Antibody recognition of ribosomal protein bS18

The target was bS18 from Pseudomonadota, a protein of the small ribosomal subunit. Its binding site comprised helical residues Lys61, Arg62, Arg64, Phe65 and Leu66, together with loop residues Tyr24, Lys25, Ala67, Leu68 and Tyr71. All structures and binding effects described here were computed, not measured.

Target sequence: MARDMFKRRRYCRFSAEGIKQVDYKDVDLLKDFINENGKIIPARITGTKAKYQRQLTTAVKRARFLALLPYTDKH

Starting antibody Fv: VH: EVQLVESGPGLVKPSETLSLTCTVSRFSKDLNRWTWIRQPPGKGLEWIGGIVPGLKPSYSSWAKSRVTISVDTSKNQFSLKLSSVTAADTAVYYCARRYINLDKLSSYIDLWGQGTLVTVSS VL: DIQMTQSPSSLSASVGDRVTITCQSIKSIDPKFVGWYQQKPGKAPKLLIYETKNLSSGVPSRFSGSGSGTDFTLTISSLQPEDFATYYCAGRGNGPLLYTFGQGTKVEIK

The predicted pose of the binder on its target:
């Protein structure tokens, strides 16, 4: 139990990779933060800092607007 | 200020490829979908497709099998190729700028070329 | 592709009349994606209204737009002689990449 909690620690991938701004054109990166239902994975699960979580949300909306990402797997 | 000018042959034989170029006086830093629209004589406007530089082109459902749209920002040009033409493809062809606002998630055509008539005839 | 249907296909009206043109789509469309274009004979179209209700630069205030869901309207509050034209609604079709025009409404002065 306690060890599983320690293993569940997350770090902000954007900080760790030195990403300054979440780019809506980086579709492969965005896909890593979207679950099977097409929803953006919560920051508490991914460890994403609040600053980057807001940018991620904006980038995903923009990518969907440009049809770089689908809205859902089921239409 | 910014101007769009269509160019290409005004007459194309059936079964051949219609090829048009739009020369843009200046590509801006704004996000735009560079767009082709046609209008058969006496009829309405018909969207063909468009391209955002660096992204895949988009096409109407009827255009997907016959149309290729490309952009060359170094020449300030984007182009249309429509294969296997018939008399039904006779129209005035417009190039246009479709402005994209990523803050509002909105888009609209804010600039049109003058149009060029292409006739498909034996 | 989404189908947008304009009504009426043509109309005749007198100078000073109020003119209303409607545009209906099969599926709900976000108002941000709806616009209206004016085309005079022998000329390229020009943008009148973007995002359903916003006037493009230089468009007189007698033009207005409204609507939501599947139903959108262009209104000319007091028709002028220079408003002879064909009017097109337009919006995004199926999927965010597609763009569709209505079939047009021709406005003629009596």
């Amino acid at each position: 139990m306690a060890r599983d909690m320690f293993k569940r620690r997350r770090y902000c991938r954007f900080s760790a990779e030195g990403i300054k701004q979440v780019d809506y054109k980086d579709v492969d990166l965005l896909k890593d933060f979207i679950n099977e239902n097409g929803k953006i994975i919560p920051a508490r699960i991914t460890g994403t800092k609040a600053k980057y979580q807001r940018q991620l949300t904006t980038a995903v909306k923009r990518a969907r607007f440009l049809a770089l990402l689908p809205y859902t797997d089921k239409h | 200020e910014v101007q769009l000018v269509e160019s290409g042959p005004g007459l194309v034989k059936p079964s051949e490829t219609l090829s048009l170029t739009c020369t843009v006086s200046r590509f801006s830093k704004d996000l735009n979908r560079w767009t082709w629209i046609r209008q058969p004589p006496g009829k309405g406007l018909e969207w063909i497709g468009g391209i955002v530089p660096g992204l895949k082109p988009s096409y109407s459902s009827w255009a997907k099998s016959r149309v290729t749209i490309s952009v060359d920002t170094s020449k300030n040009q984007f182009s249309l190729k429509l294969s296997s033409v018939t008399a039904a493809d006779t129209a005035v062809y417009y190039c246009a700028r479709r402005y994209i606002n990523l803050d509002k998630l909105s888009s609209y055509i804010d600039l049109w070329g003058q149009g060029t008539l292409v006739t498909v005839s034996s | 592709d989404i189908q947008m249907t304009q009504s009426p296909s043509s109309l005749s009206a007198s100078v000073g009349d109020r003119v209303t043109i409607t545009c209906q789509s099969i599926k709900s469309i976000d108002p941000k994606f709806v616009g209206w274009y004016q085309q005079k004979p022998g000329k390229a179209p020009k943008l009148l209204i973007y995002e359903t209700k916003n006037l493009s630069s230089g468009v007189p205030s007698r033009f207005s737009g409204s609507g939501s869901g599947t139903d959108f309207t262009l209104t000319i509050s007091s028709l002028q002689p220079e408003d002879f034209a064909t009017y097109y609604c337009a919006g995004r079709g199926n999927g965010p990449l597609l763009y569709t025009f209505g079939q047009g409404t021709k406005v003629e002065i009596k």

Antibody residues are labelled HC (heavy chain) or LC (light chain) and numbered sequentially along each chain; unlabelled residues belong to the target. Each variant was made from the current lead, initially the starting antibody, and compared with it.

The first variant had glutamate in place of HC Leu102 and aspartate in place of HC Ser107. The leucine lay against Tyr24, Arg62 and Leu66, with a backbone hydrogen bond to Arg62; the serine grazed Phe65. Predicted binding fell sharply. No reliable pose emerged, perhaps because two carboxylates were costly to bury against largely nonpolar surfaces.

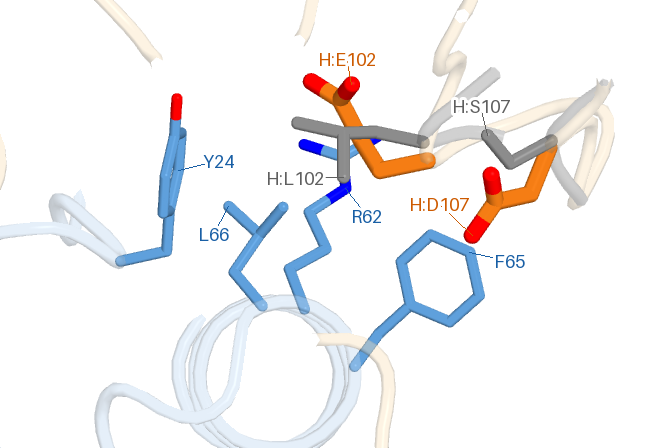
HC Leu102 to glutamate and HC Ser107 to aspartate, overlaid on the earlier pose near Tyr24, Arg62, Phe65 and Leu66, with old side chains gray, new ones orange and target residues blue. Only one of the repeated predictions is pictured each time, with dashes for its possible hydrogen bonds; only those that persist from model to model count as bonds in the text.

Next came valine in place of HC Leu31, isoleucine for HC Leu55, alanine for HC Leu105 and glutamate for LC Phe33. The first two leucines contacted Leu66 and Leu68 respectively, while HC Leu105 met Arg62 and shared Phe65 with LC Phe33. The modelled hold was far looser than the current lead's. The complex could not be placed with confidence, plausibly because much of its hydrophobic contact had been disturbed.

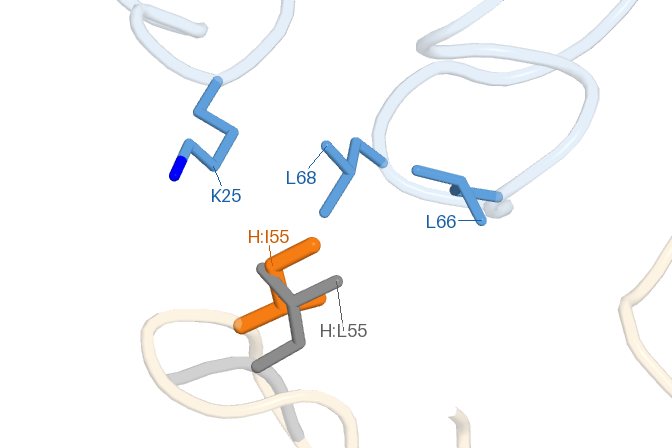
HC Leu55 to isoleucine, with Lys25, Leu66 and Leu68.

Another variant combined aspartate in place of HC Lys29, isoleucine for HC Leu31, glutamine for LC Arg92 and glycine for LC Leu97. The lysine had no steady contact, and the leucines touched Leu66 and Ala67 respectively. The arginine rested on Phe65 and hydrogen-bonded to its backbone. Predicted affinity declined. The pose was uncertain, leaving the cause unresolved.

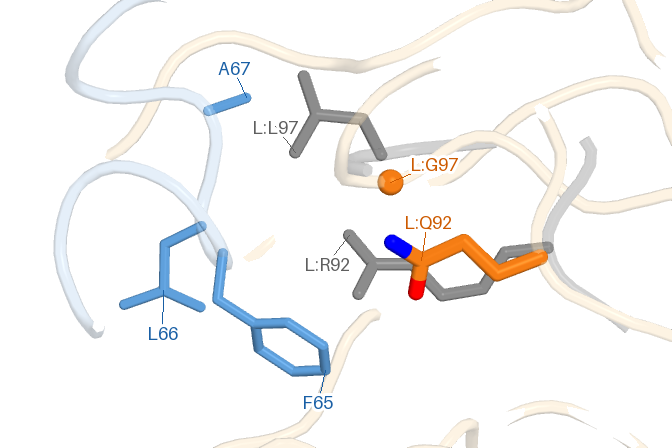
LC Arg92 to glutamine and LC Leu97 to glycine, with Phe65, Leu66 and Ala67.

Glycine in place of HC Arg33 was tried with isoleucine for HC Leu102, valine for HC Leu105 and tyrosine for HC Ser106. The arginine brushed Leu66 and the serine Phe65, while both leucines adjoined Arg62. Computed binding moved steeply downward. No dependable pose was found; side chains branching closer to the backbone may have fitted poorly where the leucines had been.

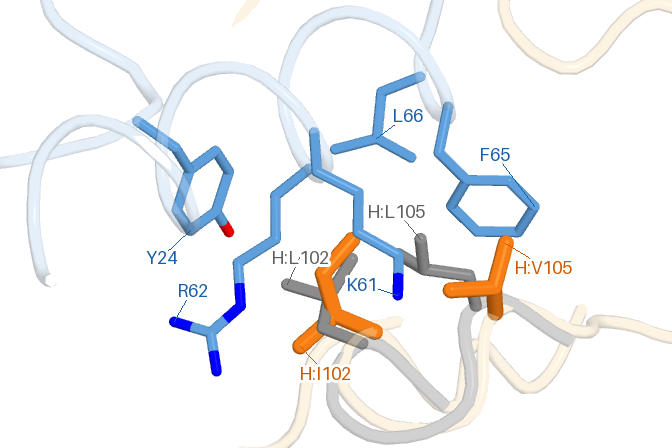
HC Leu102 to isoleucine and HC Leu105 to valine, with Tyr24, Lys61, Arg62, Phe65 and Leu66.

Phenylalanine in place of HC Ser106, at the edge of Phe65, was paired with serine for LC Leu97, which lay against Ala67. The predicted hold was neither firmer nor looser, and the lead stayed. The new ring only skimmed Phe65, and the new serine only skimmed Phe65 and Ala67, suggesting that both positions were peripheral.

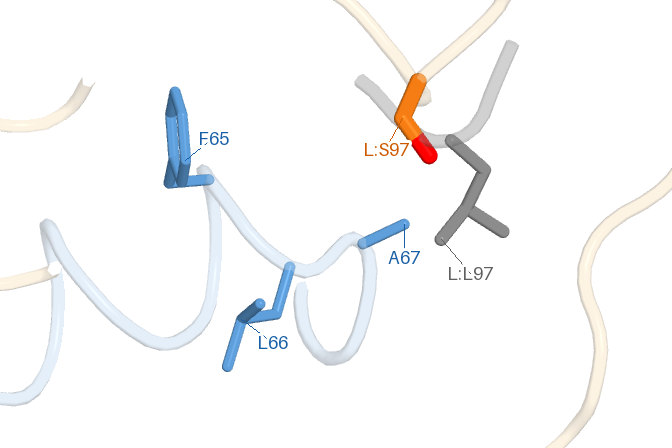
LC Leu97 to serine, with Phe65, Leu66 and Ala67.

Leucine in place of LC Phe33 and glutamine in place of LC Arg92 altered two neighbours of Phe65, including the one bonded to its backbone. Predicted affinity improved, and this variant became the current lead. The leucine kept the contact with Phe65, whereas the glutamine lost the hydrogen bond and scarcely reached it. Removing a positive charge near a basic target may have helped, though neither change was tested alone.

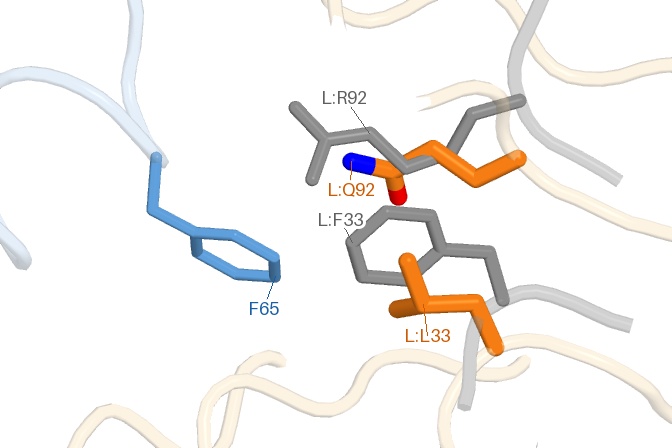
LC Arg92 to glutamine and LC Phe33 to leucine, with Phe65.

A further variant had phenylalanine in place of HC Leu31, tryptophan for HC Leu105, valine for HC Ser106 and valine for LC Gln92. The first covered Leu66, the second met Arg62 and Phe65, and the others grazed Phe65. Computed binding dropped markedly. Yet both aromatics kept the old contacts, the tryptophan also reached Lys61, and HC Arg33 gained a hydrogen bond to the Leu66 backbone, although LC Val92 lost touch with the target. The contacts did not explain so large a loss.

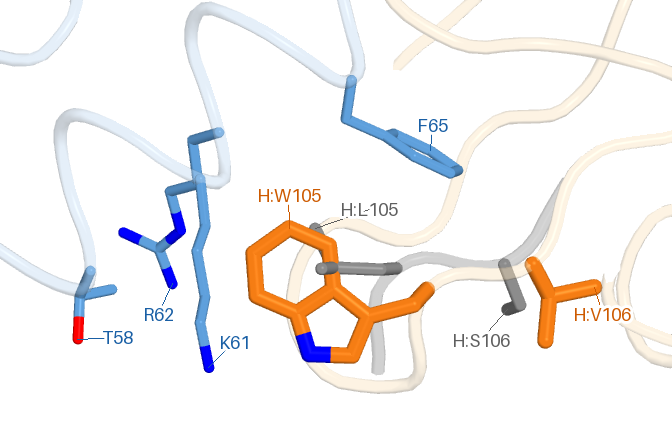
HC Leu105 to tryptophan and HC Ser106 to valine, with Thr58, Lys61, Arg62 and Phe65.

Tyrosine in place of HC Ser58, which had no steady contact, was combined with asparagine for LC Gly95, which brushed Tyr71. The modelled hold was about as firm as before, and neither change was retained. The tyrosine stayed clear of the target. The asparagine settled against Tyr71 and HC Ser107 against Phe65, apparently to little effect.

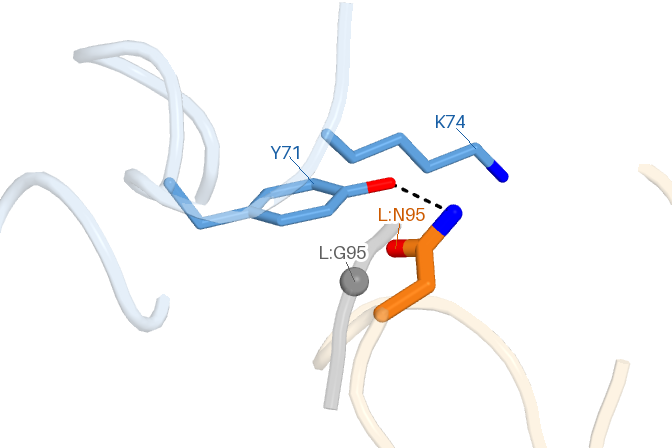
LC Gly95 to asparagine, with Tyr71 and Lys74.

Proline in place of both HC Ile100 and LC Leu33 came with glutamate for HC Asp103 and threonine for HC Ser106. The isoleucine spanned Phe65 and Leu66, the aspartate formed a salt bridge with Arg62, and the leucine and serine bordered Phe65. Predicted affinity fell below the current lead's. Neither proline held Phe65, the threonine only grazed it, and the glutamate lost the salt bridge despite keeping the charge. These losses probably outweighed new contacts elsewhere.

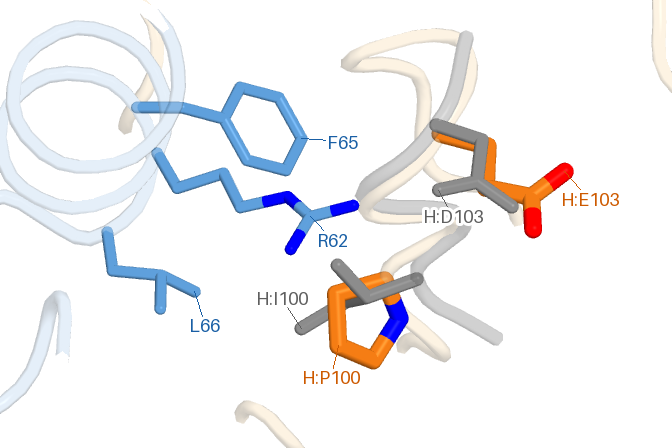
HC Ile100 to proline and HC Asp103 to glutamate, with Arg62, Phe65 and Leu66.

Isoleucine in place of HC Val52 and aspartate in place of HC Asn101 changed two residues without steady target contacts. Computed binding moved in neither direction, so the lead stood. The isoleucine just reached Leu66, and the aspartate found no partner, which may explain why its charge brought no evident benefit.

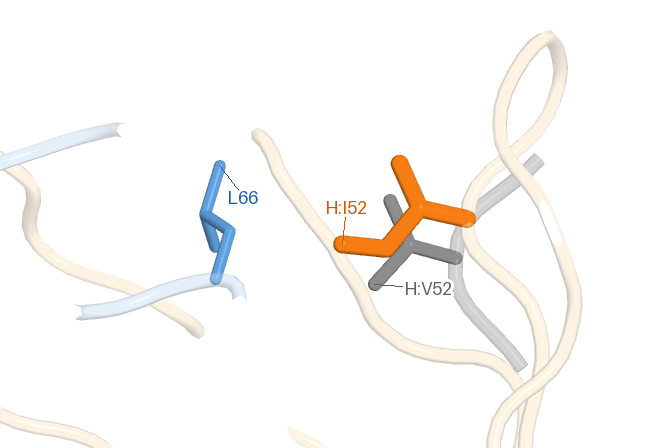
HC Val52 to isoleucine, with Leu66.

Tyrosine in place of HC Ser58 and asparagine for LC Gly95 were tried again, now with leucine for both HC Arg33 and LC Ile29. Among the old residues, only the arginine and glycine reached the target, grazing Leu66 and Tyr71 respectively. The predicted hold was firmer, making this the current lead. The tyrosine now lay against Leu66 and Ala67 and hydrogen-bonded to the Leu66 backbone, while LC Pro96 took over Ala67 from LC Leu97. The other three new residues made no steady contact. Since the repeated pair had been neutral, one or both leucines probably acted indirectly, perhaps by making room for the tyrosine or removing a positive charge.

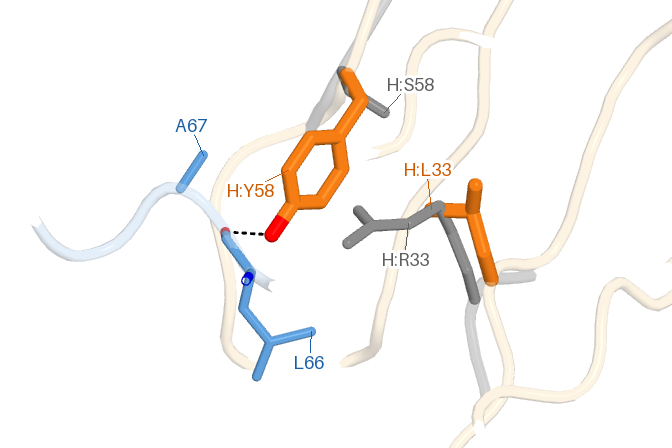
HC Ser58 to tyrosine and HC Arg33 to leucine, with Leu66 and Ala67.

Isoleucine in place of HC Leu102, the neighbour of Tyr24, Arg62 and Leu66, was paired with methionine for HC Leu105, beside Arg62 and Phe65. Predicted affinity declined steeply. The isoleucine gained Phe65 but lost Tyr24 and the backbone hydrogen bond to Arg62, and the methionine exchanged Arg62 for Lys61. Both changes preserved hydrophobicity, so shape was the likelier requirement.

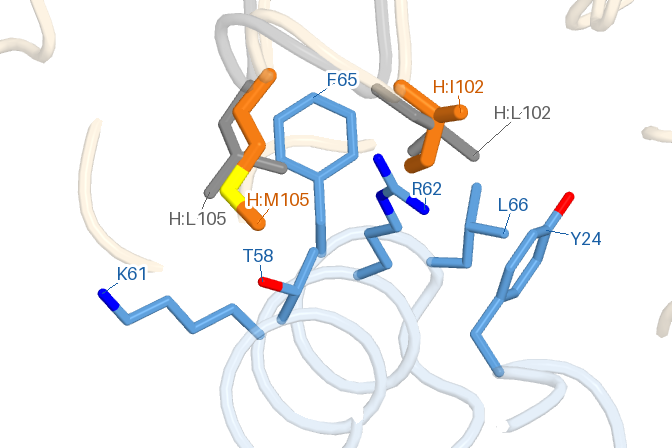
HC Leu102 to isoleucine and HC Leu105 to methionine, with Tyr24, Thr58, Lys61, Arg62, Phe65 and Leu66.

Histidine in place of HC Tyr58 accompanied asparagine for LC Leu33, aspartate for LC Asn94 and glycine for LC Leu97. The tyrosine engaged Leu66 and Ala67; the LC residues contacted Phe65, Tyr71 (faintly) and Leu66 respectively. Computed binding went down. The histidine kept the hydrogen bond, but both it and the glycine gave up packing against Leu66, and the new asparagine set a polar group against Phe65. Poorer hydrophobic coverage was a plausible cause.

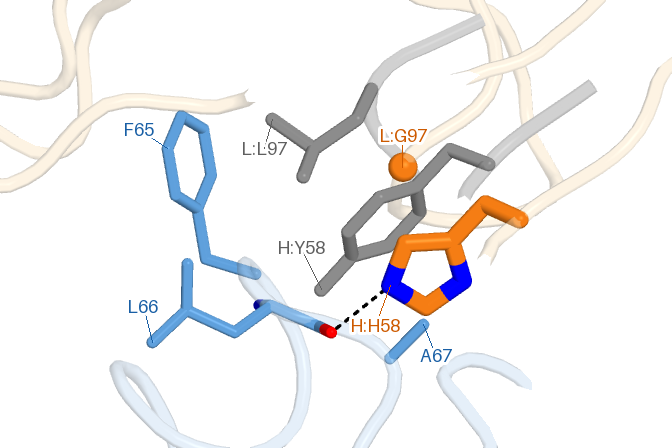
HC Tyr58 to histidine and LC Leu97 to glycine, with Phe65, Leu66 and Ala67.

Arginine in place of HC Tyr58 was combined with isoleucine for HC Val52 and threonine for both HC Pro57 and HC Ser107. The tyrosine bonded to Leu66, the serine grazed Phe65, and the valine and proline had no steady contact. The modelled hold tightened, and the variant became the current lead. The arginine kept only the Ala67 contact, but HC Thr107 pressed against Phe65, HC Ile52 brushed Leu66, HC Leu55 reached Lys25, and HC Lys56 hydrogen-bonded to the Ala67 backbone. Removing the proline may have let its loop settle differently, although no single change could be credited.

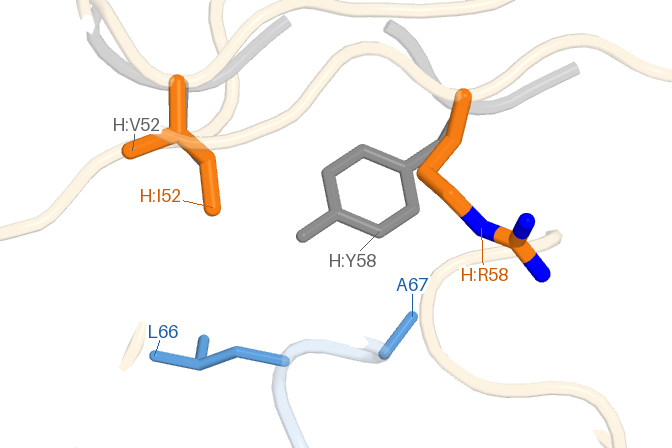
HC Tyr58 to arginine and HC Val52 to isoleucine, with Leu66 and Ala67.

Methionine in place of HC Leu31, glutamine for HC Leu102 and valine for HC Leu105 altered the leucines around Tyr24, Arg62, Phe65 and Leu66. The same variant had tyrosine for LC Asn95, which skimmed Tyr71. Predicted affinity fell far below the current lead's. No trustworthy pose resulted, consistent with disruption of a closely fitted hydrophobic core.

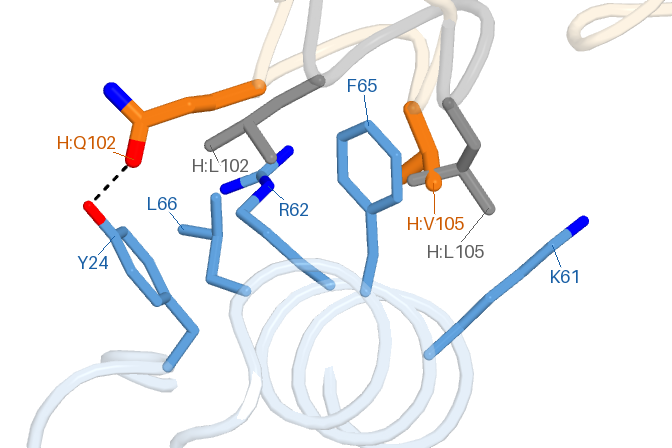
HC Leu102 to glutamine and HC Leu105 to valine, with Tyr24, Lys61, Arg62, Phe65 and Leu66.

Aspartate in place of HC Leu31, which covered Leu66, was paired with phenylalanine for LC Pro96, which rested on Ala67 and Tyr71. Computed binding weakened. The aspartate hydrogen-bonded to Tyr24 but left Leu66, and the phenylalanine retained only a faint contact with Ala67. The new bond apparently did not repay the lost packing.

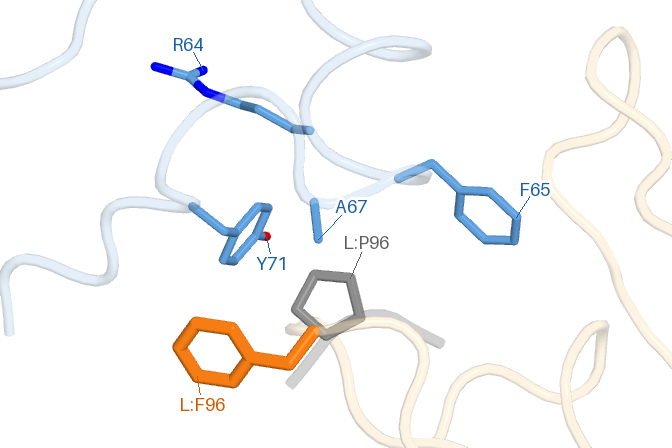
LC Pro96 to phenylalanine, with Arg64, Phe65, Ala67 and Tyr71.

The best design was therefore the lead bearing HC Leu33, Ile52, Thr57, Arg58 and Thr107, with LC Leu29, Leu33, Gln92 and Asn95. It had a confidently modelled interface and was predicted to bind far better than the starting antibody.

Final antibody Fv: VH: EVQLVESGPGLVKPSETLSLTCTVSRFSKDLNLWTWIRQPPGKGLEWIGGIIPGLKTRYSSWAKSRVTISVDTSKNQFSLKLSSVTAADTAVYYCARRYINLDKLSTYIDLWGQGTLVTVSS VL: DIQMTQSPSSLSASVGDRVTITCQSIKSLDPKLVGWYQQKPGKAPKLLIYETKNLSSGVPSRFSGSGSGTDFTLTISSLQPEDFATYYCAGQGNNPLLYTFGQGTKVEIK

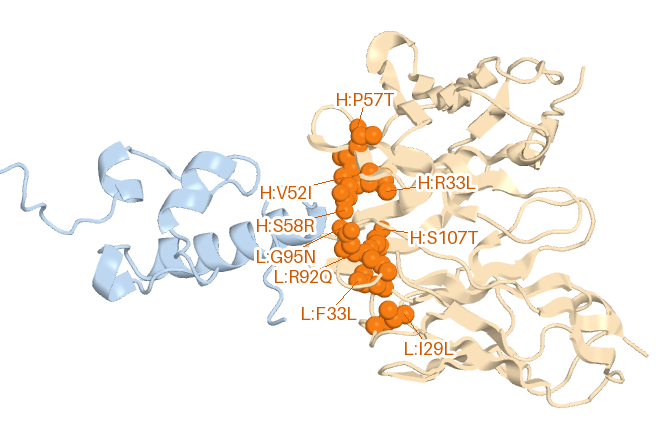
The whole final complex, with the target pale blue, the antibody pale orange and side chains that differ from the start as orange spheres.

The predictions favored a closely fitted aliphatic surface over Phe65 and Leu66, supplied by HC Leu31, HC Ile100, HC Leu102, HC Leu105, LC Leu33 and LC Leu97. Arg62 was best met by the short acidic side chain of HC Asp103, the backbone of HC Leu102, and packing from HC Leu102 and HC Leu105. Every large predicted loss involved one or both of those two leucines, though always alongside another change. Around this core, the favored design placed HC Thr107 against Phe65, HC Leu55 against Lys25 and Leu68, HC Lys56 and HC Arg58 at Ala67, and the compact LC Pro96 against Ala67 and Tyr71. Gains arose around the rim, and survived the loss of individual hydrogen bonds there. The predictions argued against reshaping or enlarging the core leucines, putting acids on nonpolar surfaces merely because the target is basic, and treating additional contacts as evidence of a better fit.